# Fitting a nanobody to the AbiEi antitoxin C-terminal domain

A surface that mixes aromatic rings and prolines with charged side chains poses a chemical problem: a binder must cover the nonpolar parts while leaving the charges with water or suitable partners. Such a site lies on our target, an archaeal AbiEi antitoxin C-terminal domain-containing protein. The binder is a 113-residue nanobody.

Target sequence: MKKLELLRELAKVPVFSNKTVRDLTGKSGQYTRLVVHRMKREKLIREIERNKYTLHEDPLLIASSITWPSYISCWAALSHHHLTEQLPTAIHVVTTRSRKRREIEFGRARIVFIKTTPSRFFGFEKIQMGGLEVFMAEPEKALIDSALFHRASFSEISEMVEKNLESIDAEKLLDCLIRVGDGATARRFGYLLEHLGIESREKLGKFVGKSYTVLDYALPAGGRRDERWMVIDNVDPR

Starting nanobody: EVQLVESGGGVVQPGGSLRLSCVASRITSNLFMMAWYRQTPGNQRDWLATILEGNFTLYADSVKGRFTVSRDNAKNTVYLQMNSLRPEDTALYYCRDESRGYWGQGTLVTVSS

A model of the two together, with the target as the first chain:
């Protein structure tokens, strides 16, 4: 297989390994290591981490393929779905896999891995982006993940929900919150949705317990107590 | 629109085994994420297992070690092998296309002596 033909085949996947090259060429492991080493030296490919390479420069094309299973969530997914005009500073990747290194630098971007439980690993889709398969959180799960993992303040999440309420599936959001099963997160969204005129207490009321949680975990505690949701509304009331 | 049909339910004694099948038809794209759920009367559907592309599998704690999800891509079929069945496993079992949210009709499993 000629070098140009090999590069064309490798461009069809977001991430490849020495095994990928070996399978395409039918050559030995020793030949494969030499070819990969040369392509790196010539800057034809980029190394993401040990034995993981790409021809692609856009971190969004590769982030959900570095560790399987995984999906892109939080700010990058919110931006993808047009829930915010804010550009992401990091690409957050949710995975069930343990990793020694939770952050990878790729060019000028940071790719940040967040470990989750099997029961919370849902609410994402396979999309086509730049001719590649990318795994991306749906709008509702991106909002929930942002709150669950504290990657956006709840004030920021509230603004995104309020401004985009018509494009958010409220029933899906409620069902996702129930499946995630985090009491504090469920109560924060329940409080928010109720104030936006959306019935939420029937499905989320079971998460209301005896202890208060602050509405915005990124702000100082203290504020108006809401006994319906056992939430302290610490967002700057005027 | 994907159509999902479950089969293989029935009556079995405690400690027994069953293998459920979920056949997908009307496929417009690859089935990359399939799951099994179960439901008892008056309760929500409980997630049991998921199978992803590359045959990566996830299990709820309640069934881990007893249930195994698998797939045959040539037949567009997902399986749930249920071993060491208990009376509390009695439920209506559903498969789901997790990416599109489509459900099958369900197949009944009864575990009783």
């Amino acid at each position: 297989m000629k070098k140009l033909e090999l590069l064309r085949e490798l461009a069809k996947v977001p991430v490849f390994s020495n095994k990928t090259v070996r399978d395409l060429t039918g050559k030995s492991g020793q030949y494969t290591r030499l070819v990969v080493h040369r392509m790196k030296r010539e800057k034809l490919i980029r190394e993401i981490e040990r034995n993981k390479y790409t021809l692609h420069e856009d971190p969004l094309l590769i982030a959900s393929s570095i560790t399987w299973p995984s999906y892109i969530s939080c700010w990058a997914a919110l931006s993808h779905h047009h829930l915010t005009e804010q550009l992401p500073t990091a690409i957050h990747v949710v995975t069930t896999r343990s990793r020694k290194r939770r952050e990878i630098e790729f060019g000028r971007a940071r790719i940040v891995f967040i470990k989750t439980t099997p029961s919370r690993f849902f609410g994402f889709e396979k999309i086509q982006m730049g001719g590649l398969e990318v795994f991306m959180a749906e709008p509702e799960k991106a909002l929930i993940d942002s709150a669950l993992f504290h990657r956006a303040s709840f004030s920021e999440i509230s603004e995104m929900v309020e401004k985009n309420l018509e494009s958010i599936d409220a029933e899906k959001l409620l069902d996702c919150l129930i499946r995630v099963g985090d009491g504090a997160t469920a109560r924060r969204f329940g409080y928010l949705l109720e104030h936006l005129g959306i019935e939420s207490r029937e499905k989320l009321g079971k998460f209301v317990g005896k202890s208060y949680t602050v509405l915005d975990y990124a702000l100082p505690a203290g504020g108006r107590r809401d006994e319906r949701w056992m939430v302290i509304d610490n967002v700057d009331p005027r | 629109e994907v159509q999902l049909v479950e089969s293989g339910g029935g009556v079995v004694q405690p400690g027994g085994s069953l293998r459920l099948s979920c056949v997908a038809s009307r496929i417009t794209s690859n089935l990359f994420m399939m799951a099994w759920y179960r439901q008892t009367p008056g309760n929500q559907r409980d997630w049991l297992a998921t199978i992803l592309e590359g045959n990566f599998t996830l299990y709820a704690d309640s069934v881990k070690g007893r249930f195994t999800v698998s797939r045959d891509n040539a037949k567009n079929t997902v399986y749930l092998q249920m071993n060491s069945l208990r009376p509390e496993d009695t439920a209506l079992y559903y498969c789901r296309d997790e990416s599109r949210g489509y459900w099958g009709q369900g197949t009944l499993v009864t575990v009783s002596s």

All structures here are predicted, and every change in binding is a computational model's judgment of those structures, not a measurement. Numbering runs sequentially along each chain rather than following an antibody scheme. Each candidate is compared with the working design, the best one found up to that point.

## 1. F32E

Binder F32, in CDR1, rests against target F124, E125, K126 and F135. What happens when glutamate replaces its ring?

The mutation is predicted to be severely damaging, and the model cannot settle on a reliable binding position. Glutamate might have paired with K126, but losing the ring and placing a charge beside two phenylalanines and E125 probably costs much more.

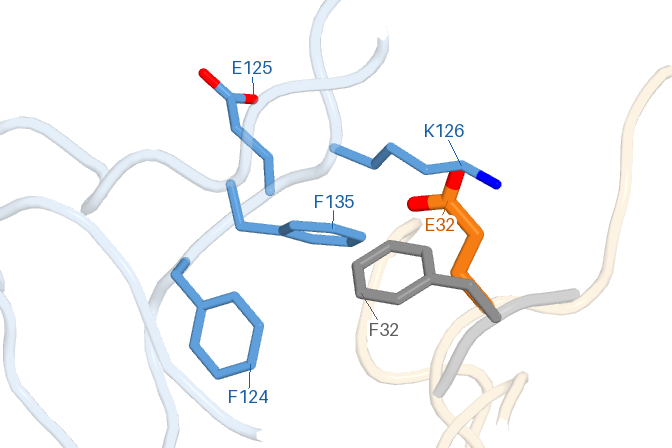
F32E, laid onto the earlier design's pose, with the old side chain in gray, the new one in orange and target F124, E125, K126 and F135 in blue. The close-ups each come from a single predicted structure, whose polar contacts are dashed; the description keeps to bonds found in a majority of the models.

## 2. F32V

How does valine, small and nonpolar, fare in place of binder F32 on the same stretch of target, F124 to K126 plus F135?

Predicted affinity is far lower, again with no dependable placement of the nanobody. Nonpolar character alone seems insufficient, perhaps because valine is too short to span the patch.

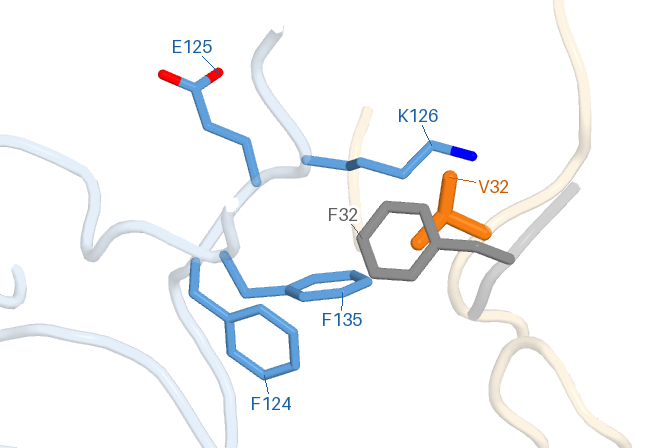
F32V beside target F124, E125, K126 and F135.

## 3. L58Y

Binder L58, in CDR2, sits against target T96, P118 and F121. What does tyrosine do here?

It is predicted to be highly damaging, and the geometry of the complex becomes uncertain. With no trustworthy contacts to inspect, one can only suggest that a rigid ring tipped with a hydroxyl fits poorly in this largely nonpolar spot.

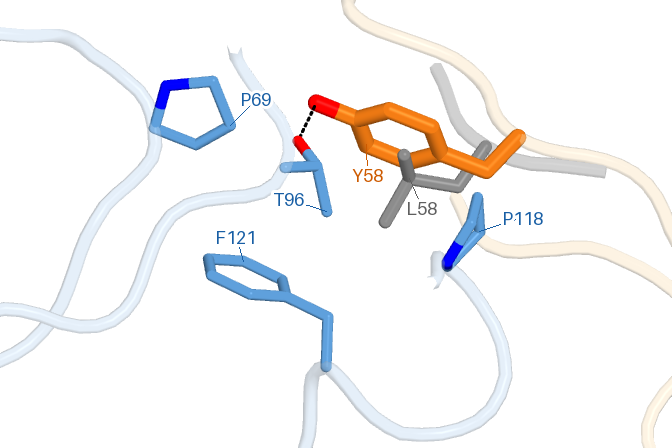
L58Y with target P69, T96, P118 and F121.

## 4. L58F

What if binder L58 becomes phenylalanine, offering T96, P118 and F121 of the target a ring without a hydroxyl?

Predicted affinity is lower, though the drop is less severe than with tyrosine. F58 keeps leucine's partners and also reaches target P69, so touching more residues does not ensure a better fit. The ring itself may be awkward here, with tyrosine's hydroxyl adding a further penalty.

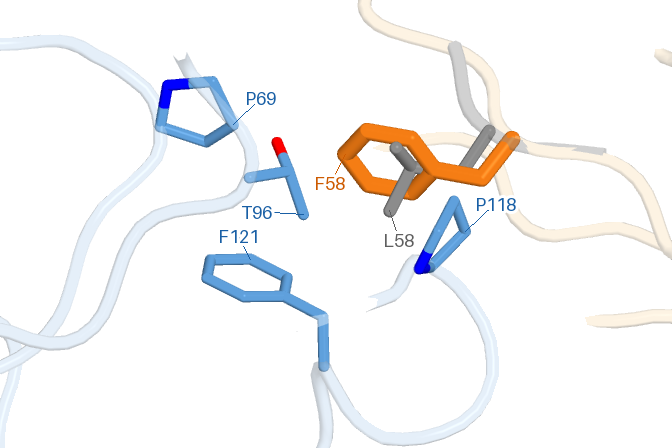
L58F among target P69, T96, P118 and F121.

## 5. Y59F

Binder Y59, in CDR2, only grazes target P118. Does removing its hydroxyl matter?

The mutation is predicted to be tolerated, with essentially no change. F59 brushes P118 just as lightly, suggesting that the hydroxyl contributes little to the interface. The working design keeps Y59.

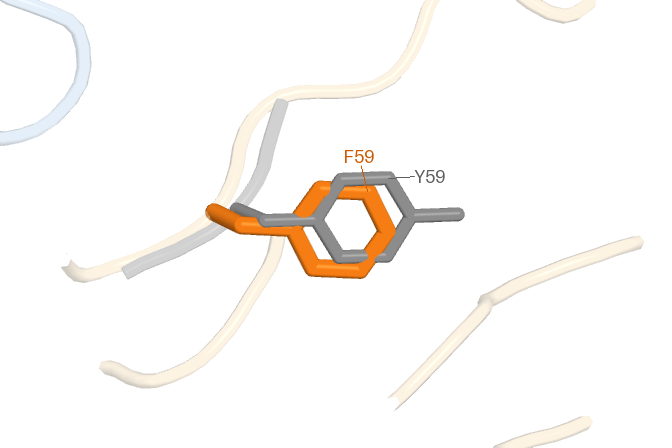
Y59F, with no target residue close enough to be drawn.

## 6. N30R

Binder N30, in CDR1, makes glancing contact with target K126. What follows from putting arginine there?

Predicted affinity falls steeply. R30 forms no lasting contact with the target. Target E133 is a possible partner nearby, but repulsion from the positive K126 may be the stronger influence.

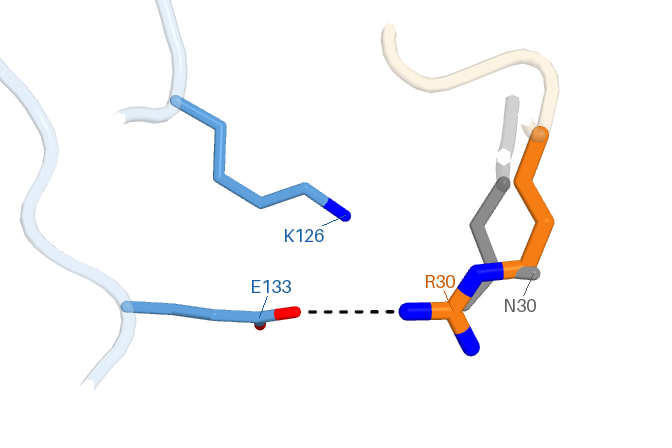
N30R near target K126 and E133.

## 7. F32N

The ring of binder F32 covers target F124, E125, K126 and F135. How does asparagine, polar but uncharged, compare?

This candidate has much lower predicted affinity. N32 retains only a faint touch on K126, and the contacts with both phenylalanines disappear. A small amide apparently leaves too much of the patch uncovered.

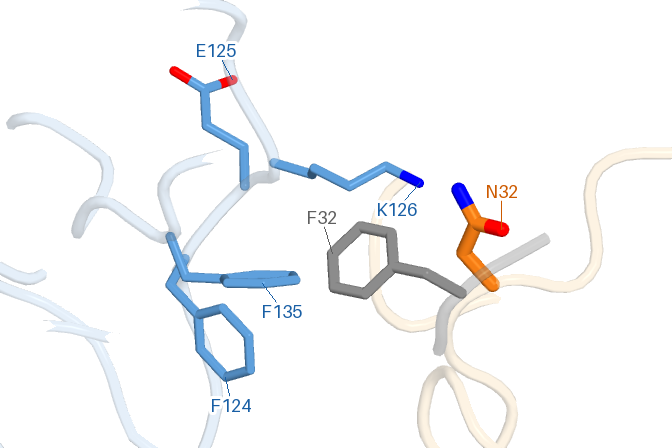
F32N with target F124, E125, K126 and F135.

## 8. F56Y

Binder F56, in CDR2, lies against target P69 and R97. What is the effect of adding a hydroxyl to its ring?

The mutation is predicted to be advantageous, and Y56 enters the working design. Its partners are still P69 and R97, so the contacts do not explain the gain. The hydroxyl may suit the polar surroundings of an arginine, but no new hydrogen bond is evident.

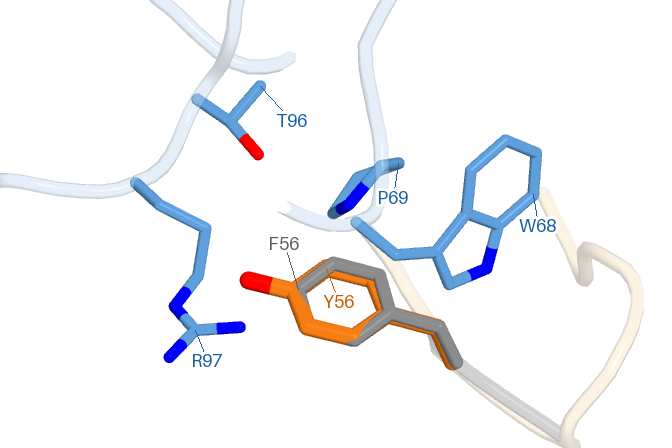
F56Y beside target W68, P69, T96 and R97.

## 9. F32L

Leucine is nonpolar and reaches farther than valine. How does it perform in place of binder F32, against target F124, E125, K126 and F135?

The substitution is predicted to be very damaging. L32 still meets F124 and F135 but loses E125 and K126. Elsewhere, binder Q44 gains a hydrogen bond to target K206 and binder L52 reaches target F121, yet these additions evidently do not compensate. The patch may need the breadth of a flat ring.

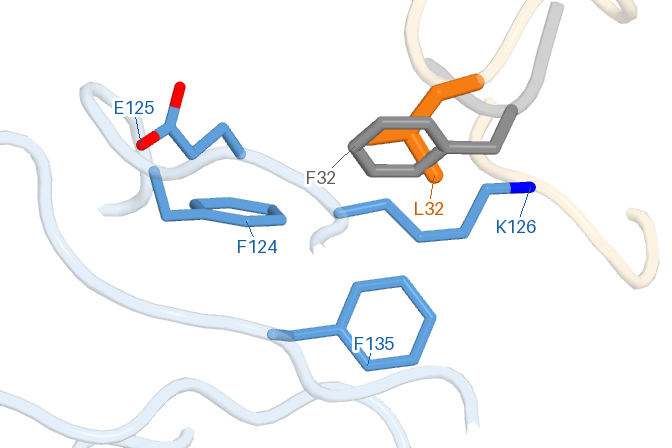
F32L against target F124, E125, K126 and F135.

## 10. F32W

What happens when binder F32 becomes tryptophan, presenting a larger ring system to target F124, E125, K126 and F135?

Predicted affinity is higher, and the working design now carries F32W/F56Y. W32 preserves all of phenylalanine's partners, while binder L52 gains contact with target F121. Because that extra contact also appears with F32L, the likelier explanation is the indole itself, which can cover the patch more fully than any smaller side chain tried here.

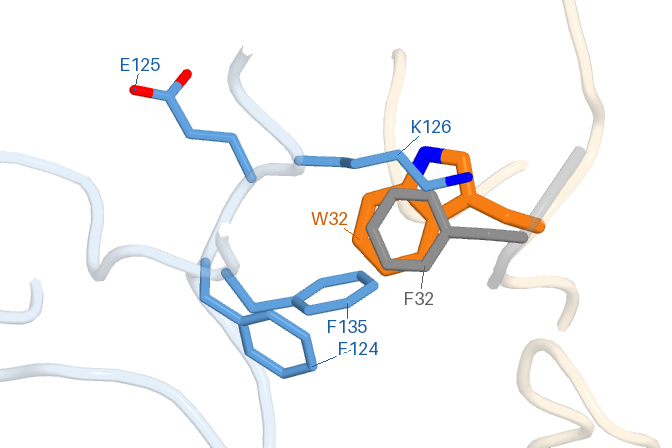
F32W against target F124, E125, K126 and F135.

## 11. Y56R

Binder Y56 leans on target P69 and R97. How does the interface respond to arginine at this position?

Predicted affinity drops sharply, and the model no longer places the nanobody with confidence. The mutation removes a ring that can lie against proline and brings a positive charge toward R97. Either change could be responsible.

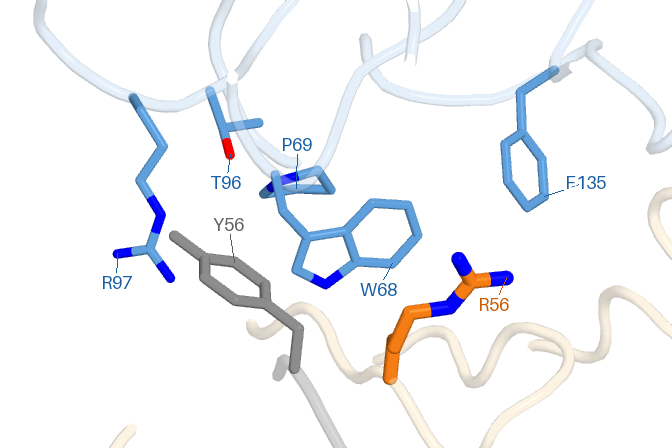
Y56R with target W68, P69, T96, R97 and F135.

## 12. E53W

Binder E53, in CDR2, makes a backbone hydrogen bond to target W68 and a salt bridge with K126, while sitting near the like charge of E133. What does trading it for tryptophan do?

The trade is predicted to be strongly damaging. W53 keeps the backbone bond and settles against W68 and F135, but the salt bridge is gone, and binder L52 loses target F121. Pairing with K126 appears to be worth more than added aromatic contact and relief from E133, although the new bulk may also disturb the loop.

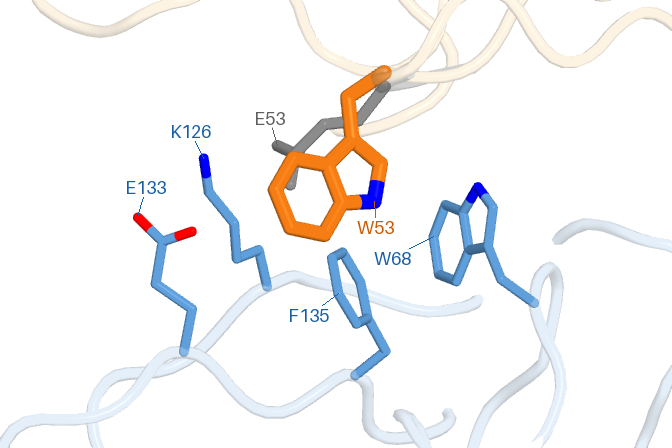
E53W among target W68, K126, E133 and F135.

## 13. L58I

Binder L58 contacts target T96, P118 and F121. How does its isomer, isoleucine, compare?

This candidate has lower predicted affinity. I58 holds on to P118 and F121 but loses T96. Isoleucine branches closer to the backbone, so this result and those for the two rings suggest that the position selects for leucine's particular shape.

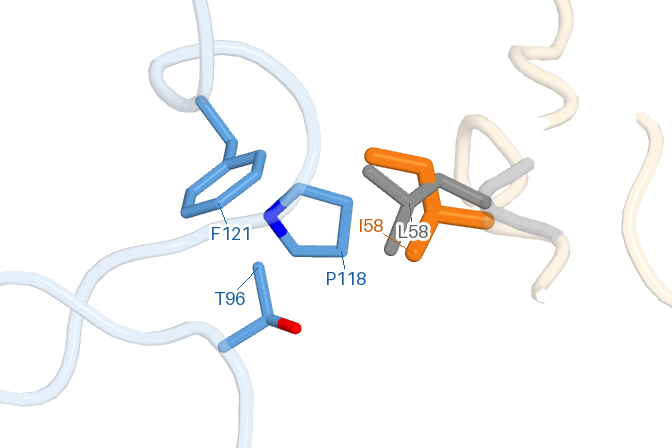
L58I beside target T96, P118 and F121.

## 14. N30D

Binder N30 just skims target K126. What changes with aspartate, similar in shape but negatively charged?

The mutation is predicted to be advantageous and joins the working design. D30 forms a salt bridge with K126, which seems to outweigh its closeness to the negative target E133. Together with the arginine result, this points to K126 setting the charge preference at position 30.

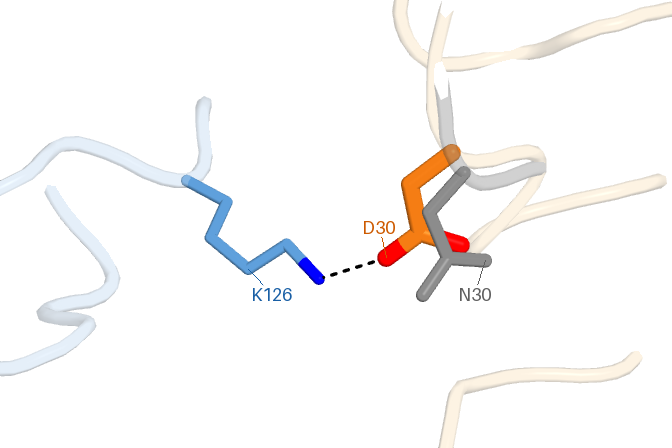
N30D next to target K126.

## The resulting design

The best design overall carries N30D/F32W/F56Y. Its predicted affinity is far higher than that of the starting nanobody, and its interface is modelled with confidence. In this complex, binder Y56 also touches target W68, and binder Q44 hydrogen-bonds to target K206.

Final nanobody: EVQLVESGGGVVQPGGSLRLSCVASRITSDLWMMAWYRQTPGNQRDWLATILEGNYTLYADSVKGRFTVSRDNAKNTVYLQMNSLRPEDTALYYCRDESRGYWGQGTLVTVSS

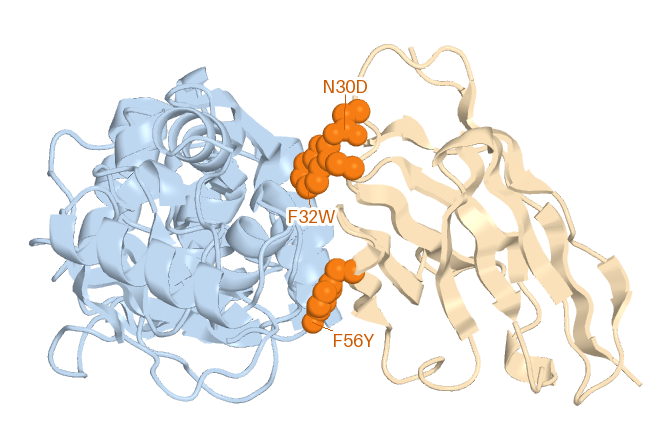
The whole final complex, with the target in pale blue, the binder in pale orange and the side chains that differ from the start as orange spheres.

## What this target wants from a binder

The predictions favor a broad aromatic side chain at binder position 32, ideally tryptophan, covering target F124, E125, K126 and F135. They favor acidic residues at binder positions 30 and 53 to pair with target K126, even with E133 nearby. Position 56 does best with tyrosine against target P69 and R97, and position 58 with leucine against T96, P118 and F121. Peripheral position 59 accepts either tyrosine or phenylalanine.

Other modelled contacts are never varied, so their importance is untested. These include binder M33 on target F124, binder W47 on target P118 and S119, binder L52 on target P69 and F121, and the polar links from binder Y37 and E98 to target R179.

The predictions argue against smaller, nonaromatic side chains at 32, arginine at 30 or 56, rings or isoleucine at 58, and giving up the salt bridge at 53 for aromatic bulk.